Design review of a nanobody against Parabacteroides DNA primase

The target was DNA primase from Parabacteroides, the enzyme that makes RNA primers for DNA replication. The sequence used may represent a single domain.

Target sequence: MTKIEIEQLKASYPIENVIGETVKLERKGTNYVGLCPFHEDHHPSLVVNPQKQTFKCFACGEHGDVIEFIEKTEHCNFMEAVGKLKIENRELKINKKNANPVDRDNDAKQFSIFN

Starting nanobody: DVQLVESGGGLVHPGGSLRLSCAASGRTFSSYDMGWFRQAPGKDREFVAAIDGSGGLTYYADSVQGRFTISRDNDKNSVYLQMNSLKPEDTAVYYCAAGLSRSRGFIEENIDYWGRGTQVTVSS

Predicted complex (target, then binder):
Amino acid sequence: MTKIEIEQLKASYPIENVIGETVKLERKGTNYVGLCPFHEDHHPSLVVNPQKQTFKCFACGEHGDVIEFIEKTEHCNFMEAVGKLKIENRELKINKKNANPVDRDNDAKQFSIFN
Amino acid sequence: DVQLVESGGGLVHPGGSLRLSCAASGRTFSSYDMGWFRQAPGKDREFVAAIDGSGGLTYYADSVQGRFTISRDNDKNSVYLQMNSLKPEDTAVYYCAAGLSRSRGFIEENIDYWGRGTQVTVSS
């Protein structure tokens, strides 16, 4: 895949929506926080930045983008992670008419829906 | 070799504010996650706040969430802790800490460099 195709794919699947499918995220200031899936976490230590589209666990140090999150949680390579991202989040894709950032106030549930 | 020097501690009344600063010497400041730990008399040292090398990811202990804000200025090799709505329970020596921004947690055993600490006392 080209660099442009990768960036378009990541824009179609906001990291907070993808991570939110498996981790209960709570808004804390400008970031989201939840229990880390990479280690036994009794206290929320996973931080997700919706502006930068990155995550980091401050307890165990795992970090990356949405594709890396899938690679790490599903124990798969890059192309497998791309495939899983498209298949597992297909119902969350948005068309152009419904495209809104997840951070839209008050709209509550606007999803990124693509393809 | 990195040296960390804290400043900004002092005596403040409950409900007051203080701003701690930590100046780092040495190269590659942006390669470090930075943060603050604190130790009250008779207690173990505990995590307060952390910020990643880029400044985009911040993390706080529950006891300070919403009251404290960590920030960094990579041009000045400095990290700051703005402490608002201070409580007597916030009384402690506050330590600046630096750990390499690799795939390591920001936990006490992974900290590469510590400051000498600055006293914060919240008392009426």

The site lay across target strands bearing V33, S45, V47, N49 and K56, and loops bearing H43, P44, K52 and F58. Residues are numbered sequentially along each chain, without an antibody numbering scheme. All structures and binding effects described here were predicted by computation and are not experimental findings.

In the starting model, binder D33 in CDR1 formed a salt bridge with target K56. Binder A50, L57 and Y59 in CDR2 gathered around target F58, whose backbone was hydrogen-bonded to that of binder F106 in CDR3. Each candidate was made from, and compared with, the best design so far, called the parent sequence.

The first candidate carried Y59→S. The tyrosine had hydrogen-bonded to target H43 and the P44 backbone while resting against P44, S45, V47 and F58. Following this mutation, predicted binding was reduced. The variant could not be placed reliably on the target, perhaps because serine was too small to cover this patch.

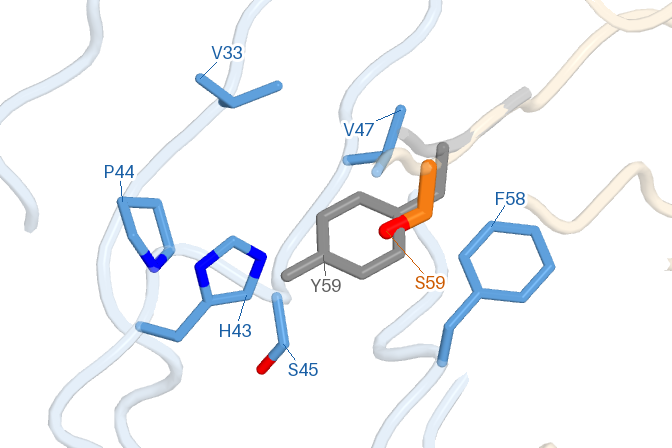
Y59→S beside target H43, P44, V47 and F58, with the old side chain in gray, the new one in orange and target residues in blue. Only one of the repeated predictions is pictured each time, with dashes for its possible hydrogen bonds; the text follows the consensus of the predictions, so the two can differ.

Y59→W + F106→I enlarged the same ring and replaced the CDR3 residue paired with the target F58 backbone. With these mutations, the modelled association seemed to hold, and the parent sequence was kept. Tryptophan covered much the same surface but lost the hydrogen bond to target H43. Isoleucine retained the backbone bond, which needs no particular side chain, and both it and binder D52 lay against target F58.

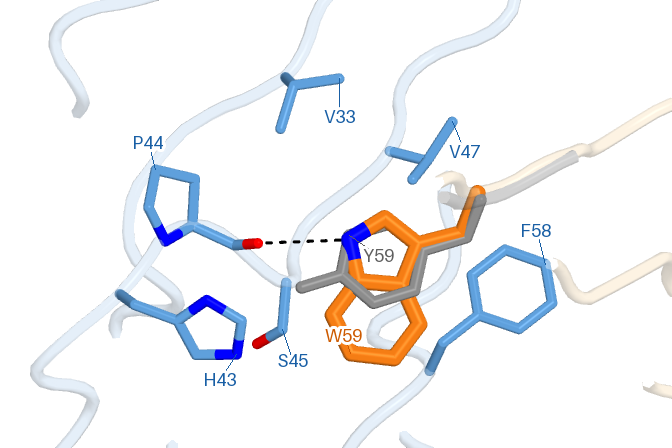
Y59→W beside target H43, P44, S45, V47 and F58.

Y59→L exchanged the tyrosine and its hydrogen bonds for a branched aliphatic side chain. The variant was predicted to bind more strongly than the parent sequence, and replaced it. Leucine contacted target V33, S45, V47 and F58, while the backbones of binder G56 and T58 gained hydrogen bonds to target N31. A compact hydrophobe probably suited this largely nonpolar patch and let the neighbouring backbone settle.

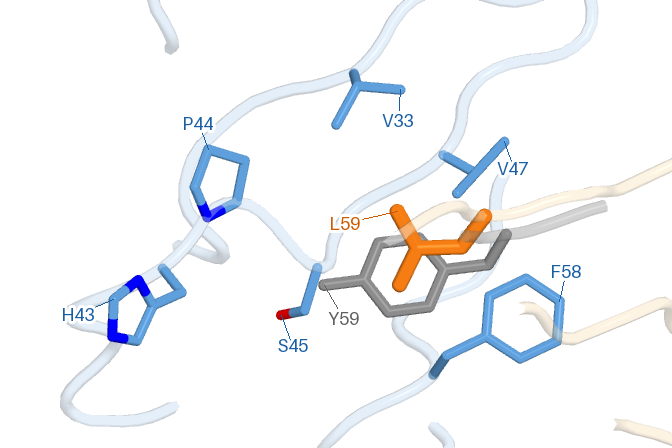
Y59→L beside target V33, S45, V47 and F58.

D52→R reversed the charge of a CDR2 residue that lay against target F58. Following the mutation, predicted binding was greatly reduced, and no dependable binding mode emerged. A long cationic side chain may have been both crowded and repelled near target K56.

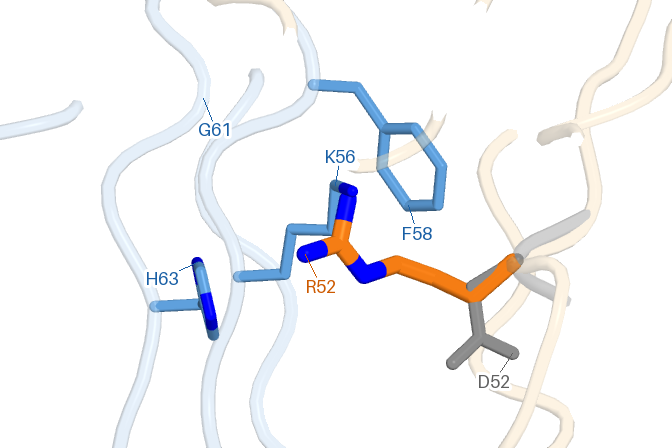
D52→R laid onto the earlier design's pose, with target K56, F58, G61 and H63.

A50→P altered another CDR2 contact with target F58. With proline there, the modelled association seemed to improve greatly, and the mutation was carried forward. Proline touched the same target residue, and binder T58 lost its hydrogen bond to target N31, so the contacts did not explain the gain. A slightly larger nonpolar side chain may have fitted the aromatic ring more closely.

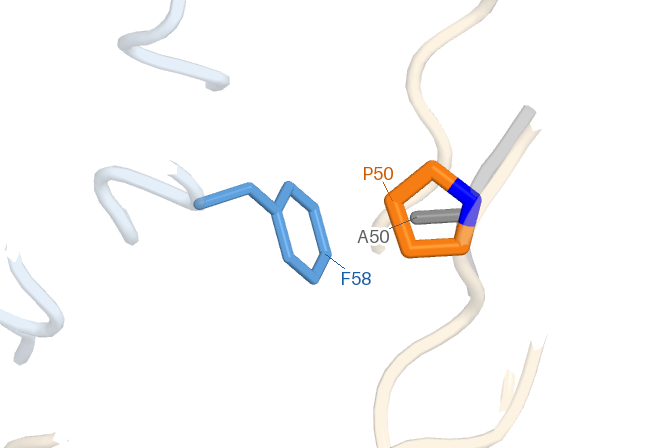
A50→P beside target F58.

G105→I added a branched side chain where CDR3 had only grazed target F58, A59, C60 and G61. This variant was predicted to bind far less strongly than the parent sequence, and its placement was uncertain. Glycine probably allowed a close approach, or a backbone turn, that isoleucine could not.

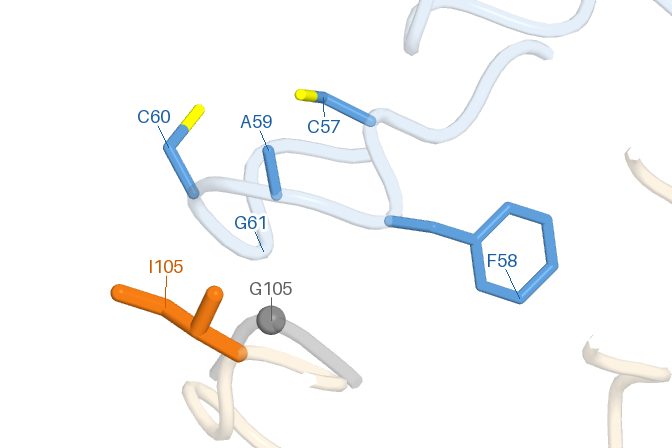
G105→I beside the target stretch from C57 to G61.

S54→M lengthened a CDR2 residue in marginal contact with target K52. Following this change, computed binding was essentially unaltered, and the parent sequence stayed. The methionine formed a backbone hydrogen bond to target K52, but its uncharged side chain apparently offered the lysine little.

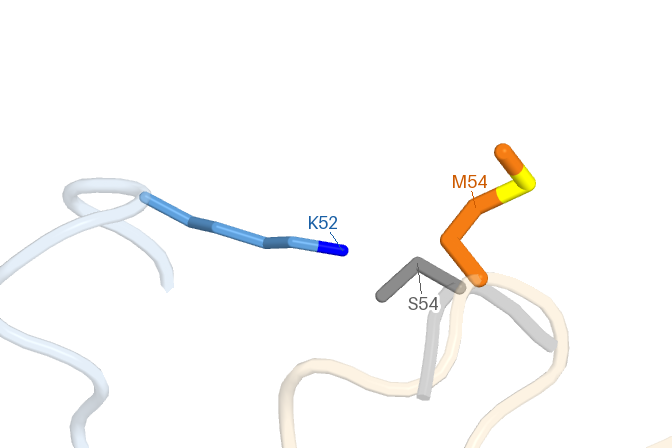
S54→M beside target K52.

S54→D + G56→Y changed that serine together with a glycine whose backbone bonded to target N31 and N49. With the pair, the predicted association seemed to improve, and this candidate became the parent sequence. Binder D54 and D52 both formed salt bridges with target K52. Binder Y56 kept the backbone bonds and lay against target N49, Q51 and K52. Binder T58 regained a bond to target N31, and binder R102 took over from S101 in bonding to target K56. Surrounding K52 with carboxylates and an aromatic ring plausibly helped, although neither mutation was tested alone.

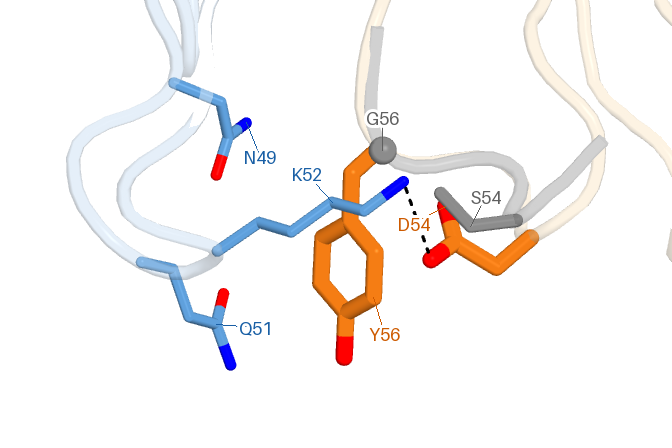
S54→D + G56→Y beside target N49, Q51 and K52.

P50→V + R102→K replaced the proline against target F58 and a CDR3 arginine with backbone hydrogen bonds to target K56 and H63. The variant seemed, in the model, to bind about as strongly as the parent sequence, and was not adopted. Valine still met target F58, suggesting that modest nonpolar bulk mattered more than proline's ring. The new lysine made no lasting contact, but binder S101 resumed the bond to target K56.

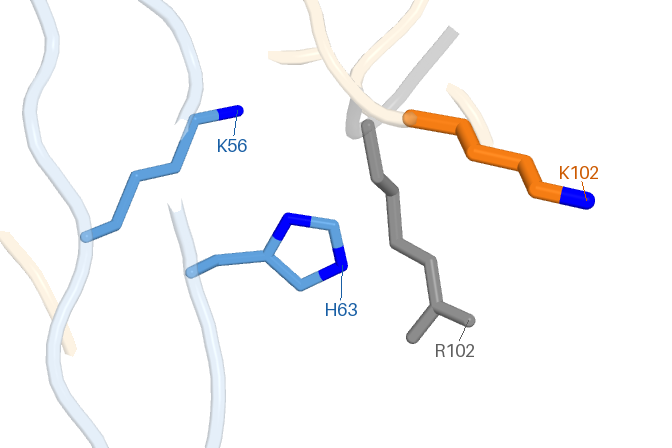
R102→K beside target K56 and H63.

S103→D put a carboxylate on a CDR3 residue that had brushed target C60, G61 and H63. Following the mutation, predicted binding was about the same, and the parent sequence was retained. Aspartate hydrogen-bonded to target H63, while binder L57 lost contact with target F55 and binder R102 lost its bond to target K56. These changes may have cancelled out.

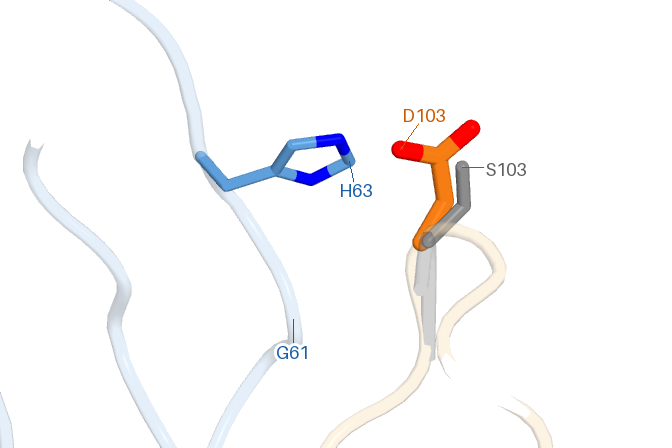
S103→D beside target G61 and H63.

R102→E reversed the charge of the arginine bonded to target K56 and H63. With glutamate there, the computed association seemed to hold, leaving the parent sequence in place. Like lysine before it, glutamate found no stable partner, and binder S101 again bonded to target K56. The side chain at this position appeared to matter little.

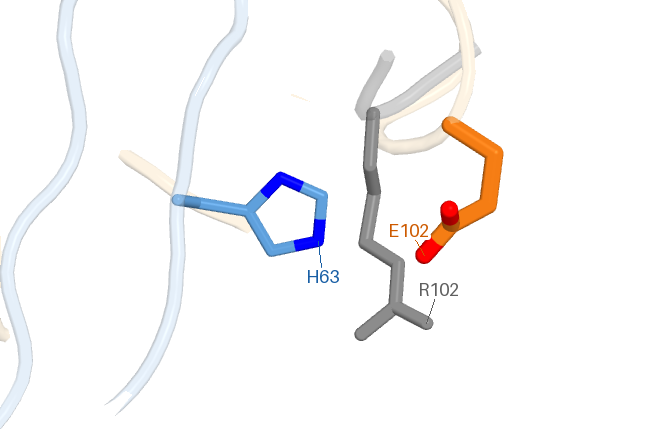
R102→E near target H63, with the old binder laid onto the new pose.

D52→R was tried again, now that the aspartate formed a salt bridge with target K52. The variant was predicted to bind far less strongly than the parent sequence, and gave no trustworthy pose. Arginine presumably turned an attraction into a repulsion, though its earlier failure, before that bridge existed, implied that more than one ion pair was at stake.

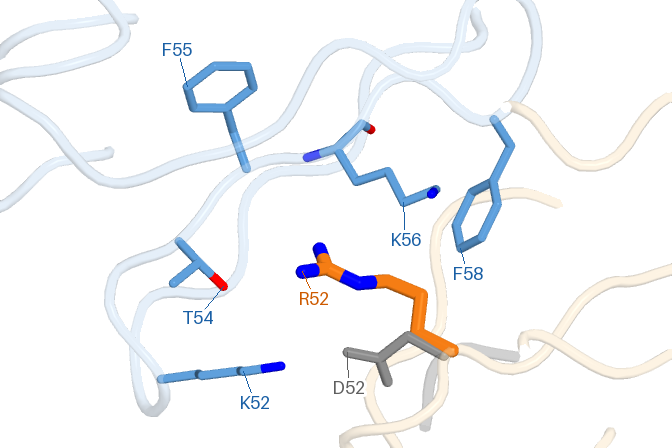
D52→R laid onto the earlier design's pose, with target K52, T54, K56 and F58.

I51→S + S103→G shortened two peripheral residues, one in CDR2 near target F58 and one in CDR3 near target C60, G61 and H63. Following these mutations, modelled binding was largely unaltered, and neither was kept. Binder S51 had no persistent contact, and G103 remained at the fringe. Hydrogen bonding to target K56 shifted from binder R102 to S101 and R104, suggesting that CDR3 had several comparable ways to engage it.

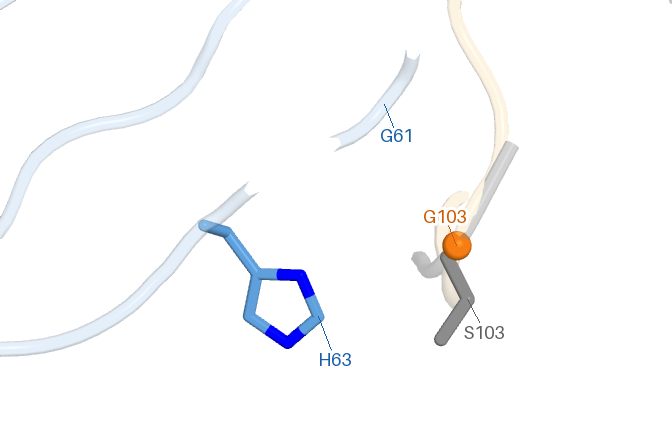
S103→G beside target G61 and H63.

D52→L + I107→M replaced the aspartate paired with target K52 and a CDR3 residue that skimmed target F58 and A59. With both changes, the predicted association seemed to deteriorate sharply. Methionine rested on target A59, but leucine scarcely reached target K56 and F58. Binder D54 also lost its hold on target K52, and binder Y56 no longer packed against target N49. Disruption of CDR2 by the leucine was the likelier cause, although it was not isolated.

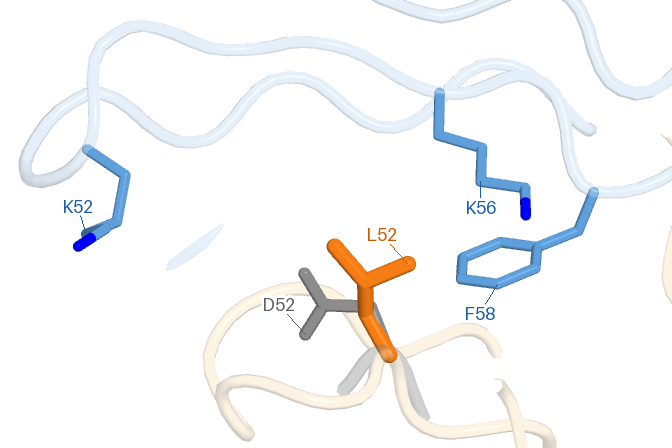
D52→L beside target K52, K56 and F58.

D33→N + G105→L neutralised the CDR1 partner of target K56 and enlarged the glycine beside target F58 to G61. This variant was expected to bind far less strongly than the parent sequence, and the model could not position it with confidence. Either the missing charge or the added bulk could have been responsible, the latter being consistent with G105→I.

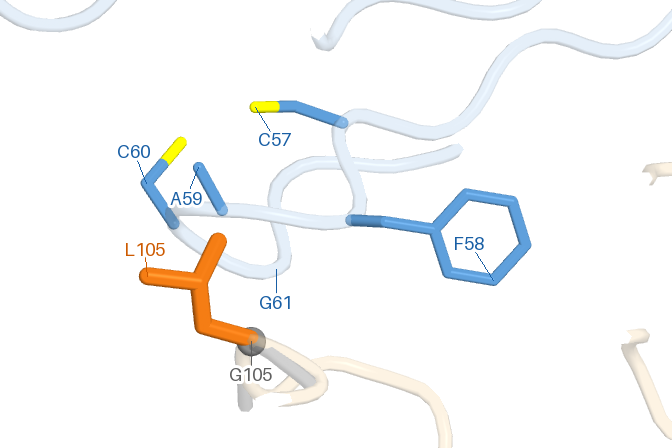
G105→L laid onto the earlier design's pose, with target C57 to G61.

D52→F + F106→M changed the residues that bridged to target K52 and paired with the target F58 backbone, respectively. Following these mutations, predicted binding was greatly reduced, with no reliable complex to inspect. Binder position 106 had accepted isoleucine in an earlier pair, so suspicion fell mainly on the bulky, uncharged ring at position 52.

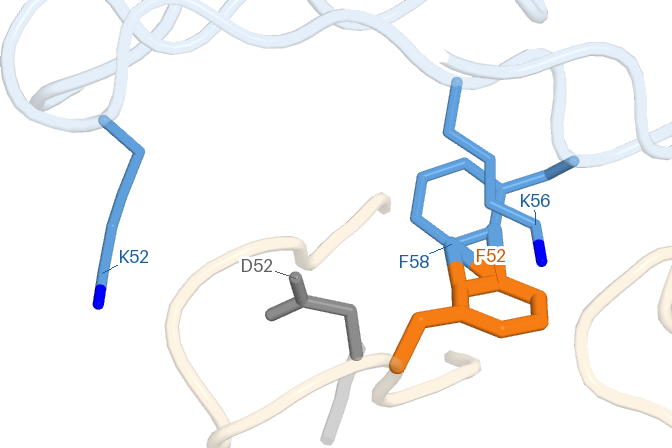
D52→F beside target K52, K56 and F58.

L59→Y restored the original tyrosine where leucine contacted target V33, S45, V47 and F58. With the reversion, the modelled association seemed to deteriorate. Tyrosine touched all of those residues and recovered its hydrogen bonds to target H43 and P44, but packing was lost between binder Y56 and target N49, and between binder L57 and target F55. The larger ring may have gained its own contacts at the expense of its neighbours' fit.

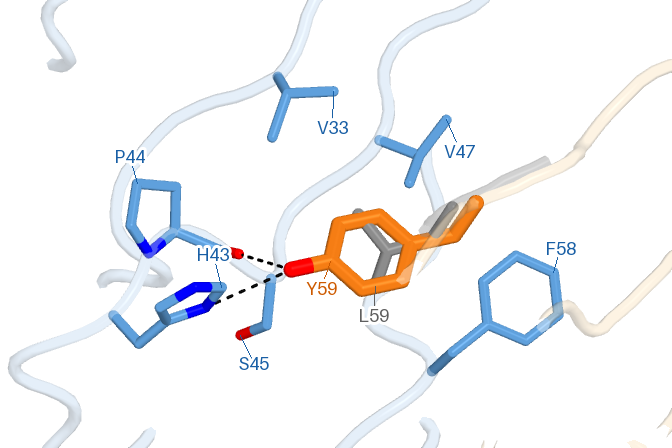
L59→Y beside target V33, H43, P44, V47 and F58.

The best design overall carried A50→P + S54→D + G56→Y + Y59→L, all in CDR2. It was predicted to bind far better than the starting nanobody, and its interface was modelled with confidence.

Final sequence: DVQLVESGGGLVHPGGSLRLSCAASGRTFSSYDMGWFRQAPGKDREFVAPIDGDGYLTLYADSVQGRFTISRDNDKNSVYLQMNSLKPEDTAVYYCAAGLSRSRGFIEENIDYWGRGTQVTVSS

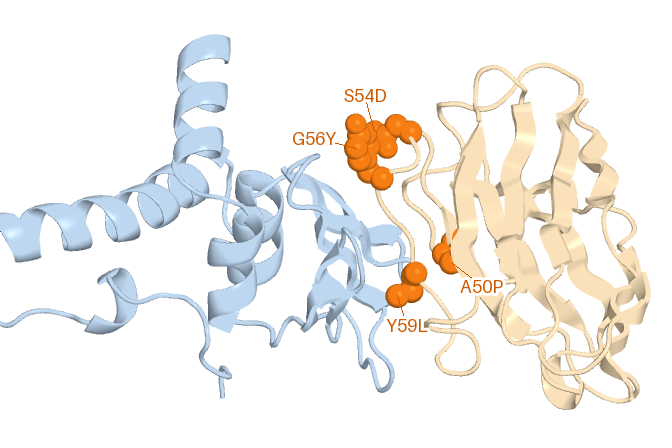
The final complex, with the target in pale blue, the binder in pale orange and the side chains that differ from the start as orange spheres.

The predictions favored a binder whose CDR2 covered target V33, V47 and F58 with compact nonpolar side chains. That meant proline, or possibly valine, at binder position 50, the original leucine at 57, and leucine rather than serine or tyrosine at 59. Around target K52 they favored aspartates at binder positions 52 and 54 together with tyrosine at 56. Binder D33 kept its salt bridge to target K56 and binder F106 its backbone bond to target F58, although neither was changed alone.

Binder positions 51, 102 and 103 tolerated the substitutions tried without predicted benefit. Every large predicted loss involved either replacing binder D52 with a cationic or bulky nonpolar residue, or putting a large side chain in place of binder G105, which made these the clearest changes to avoid.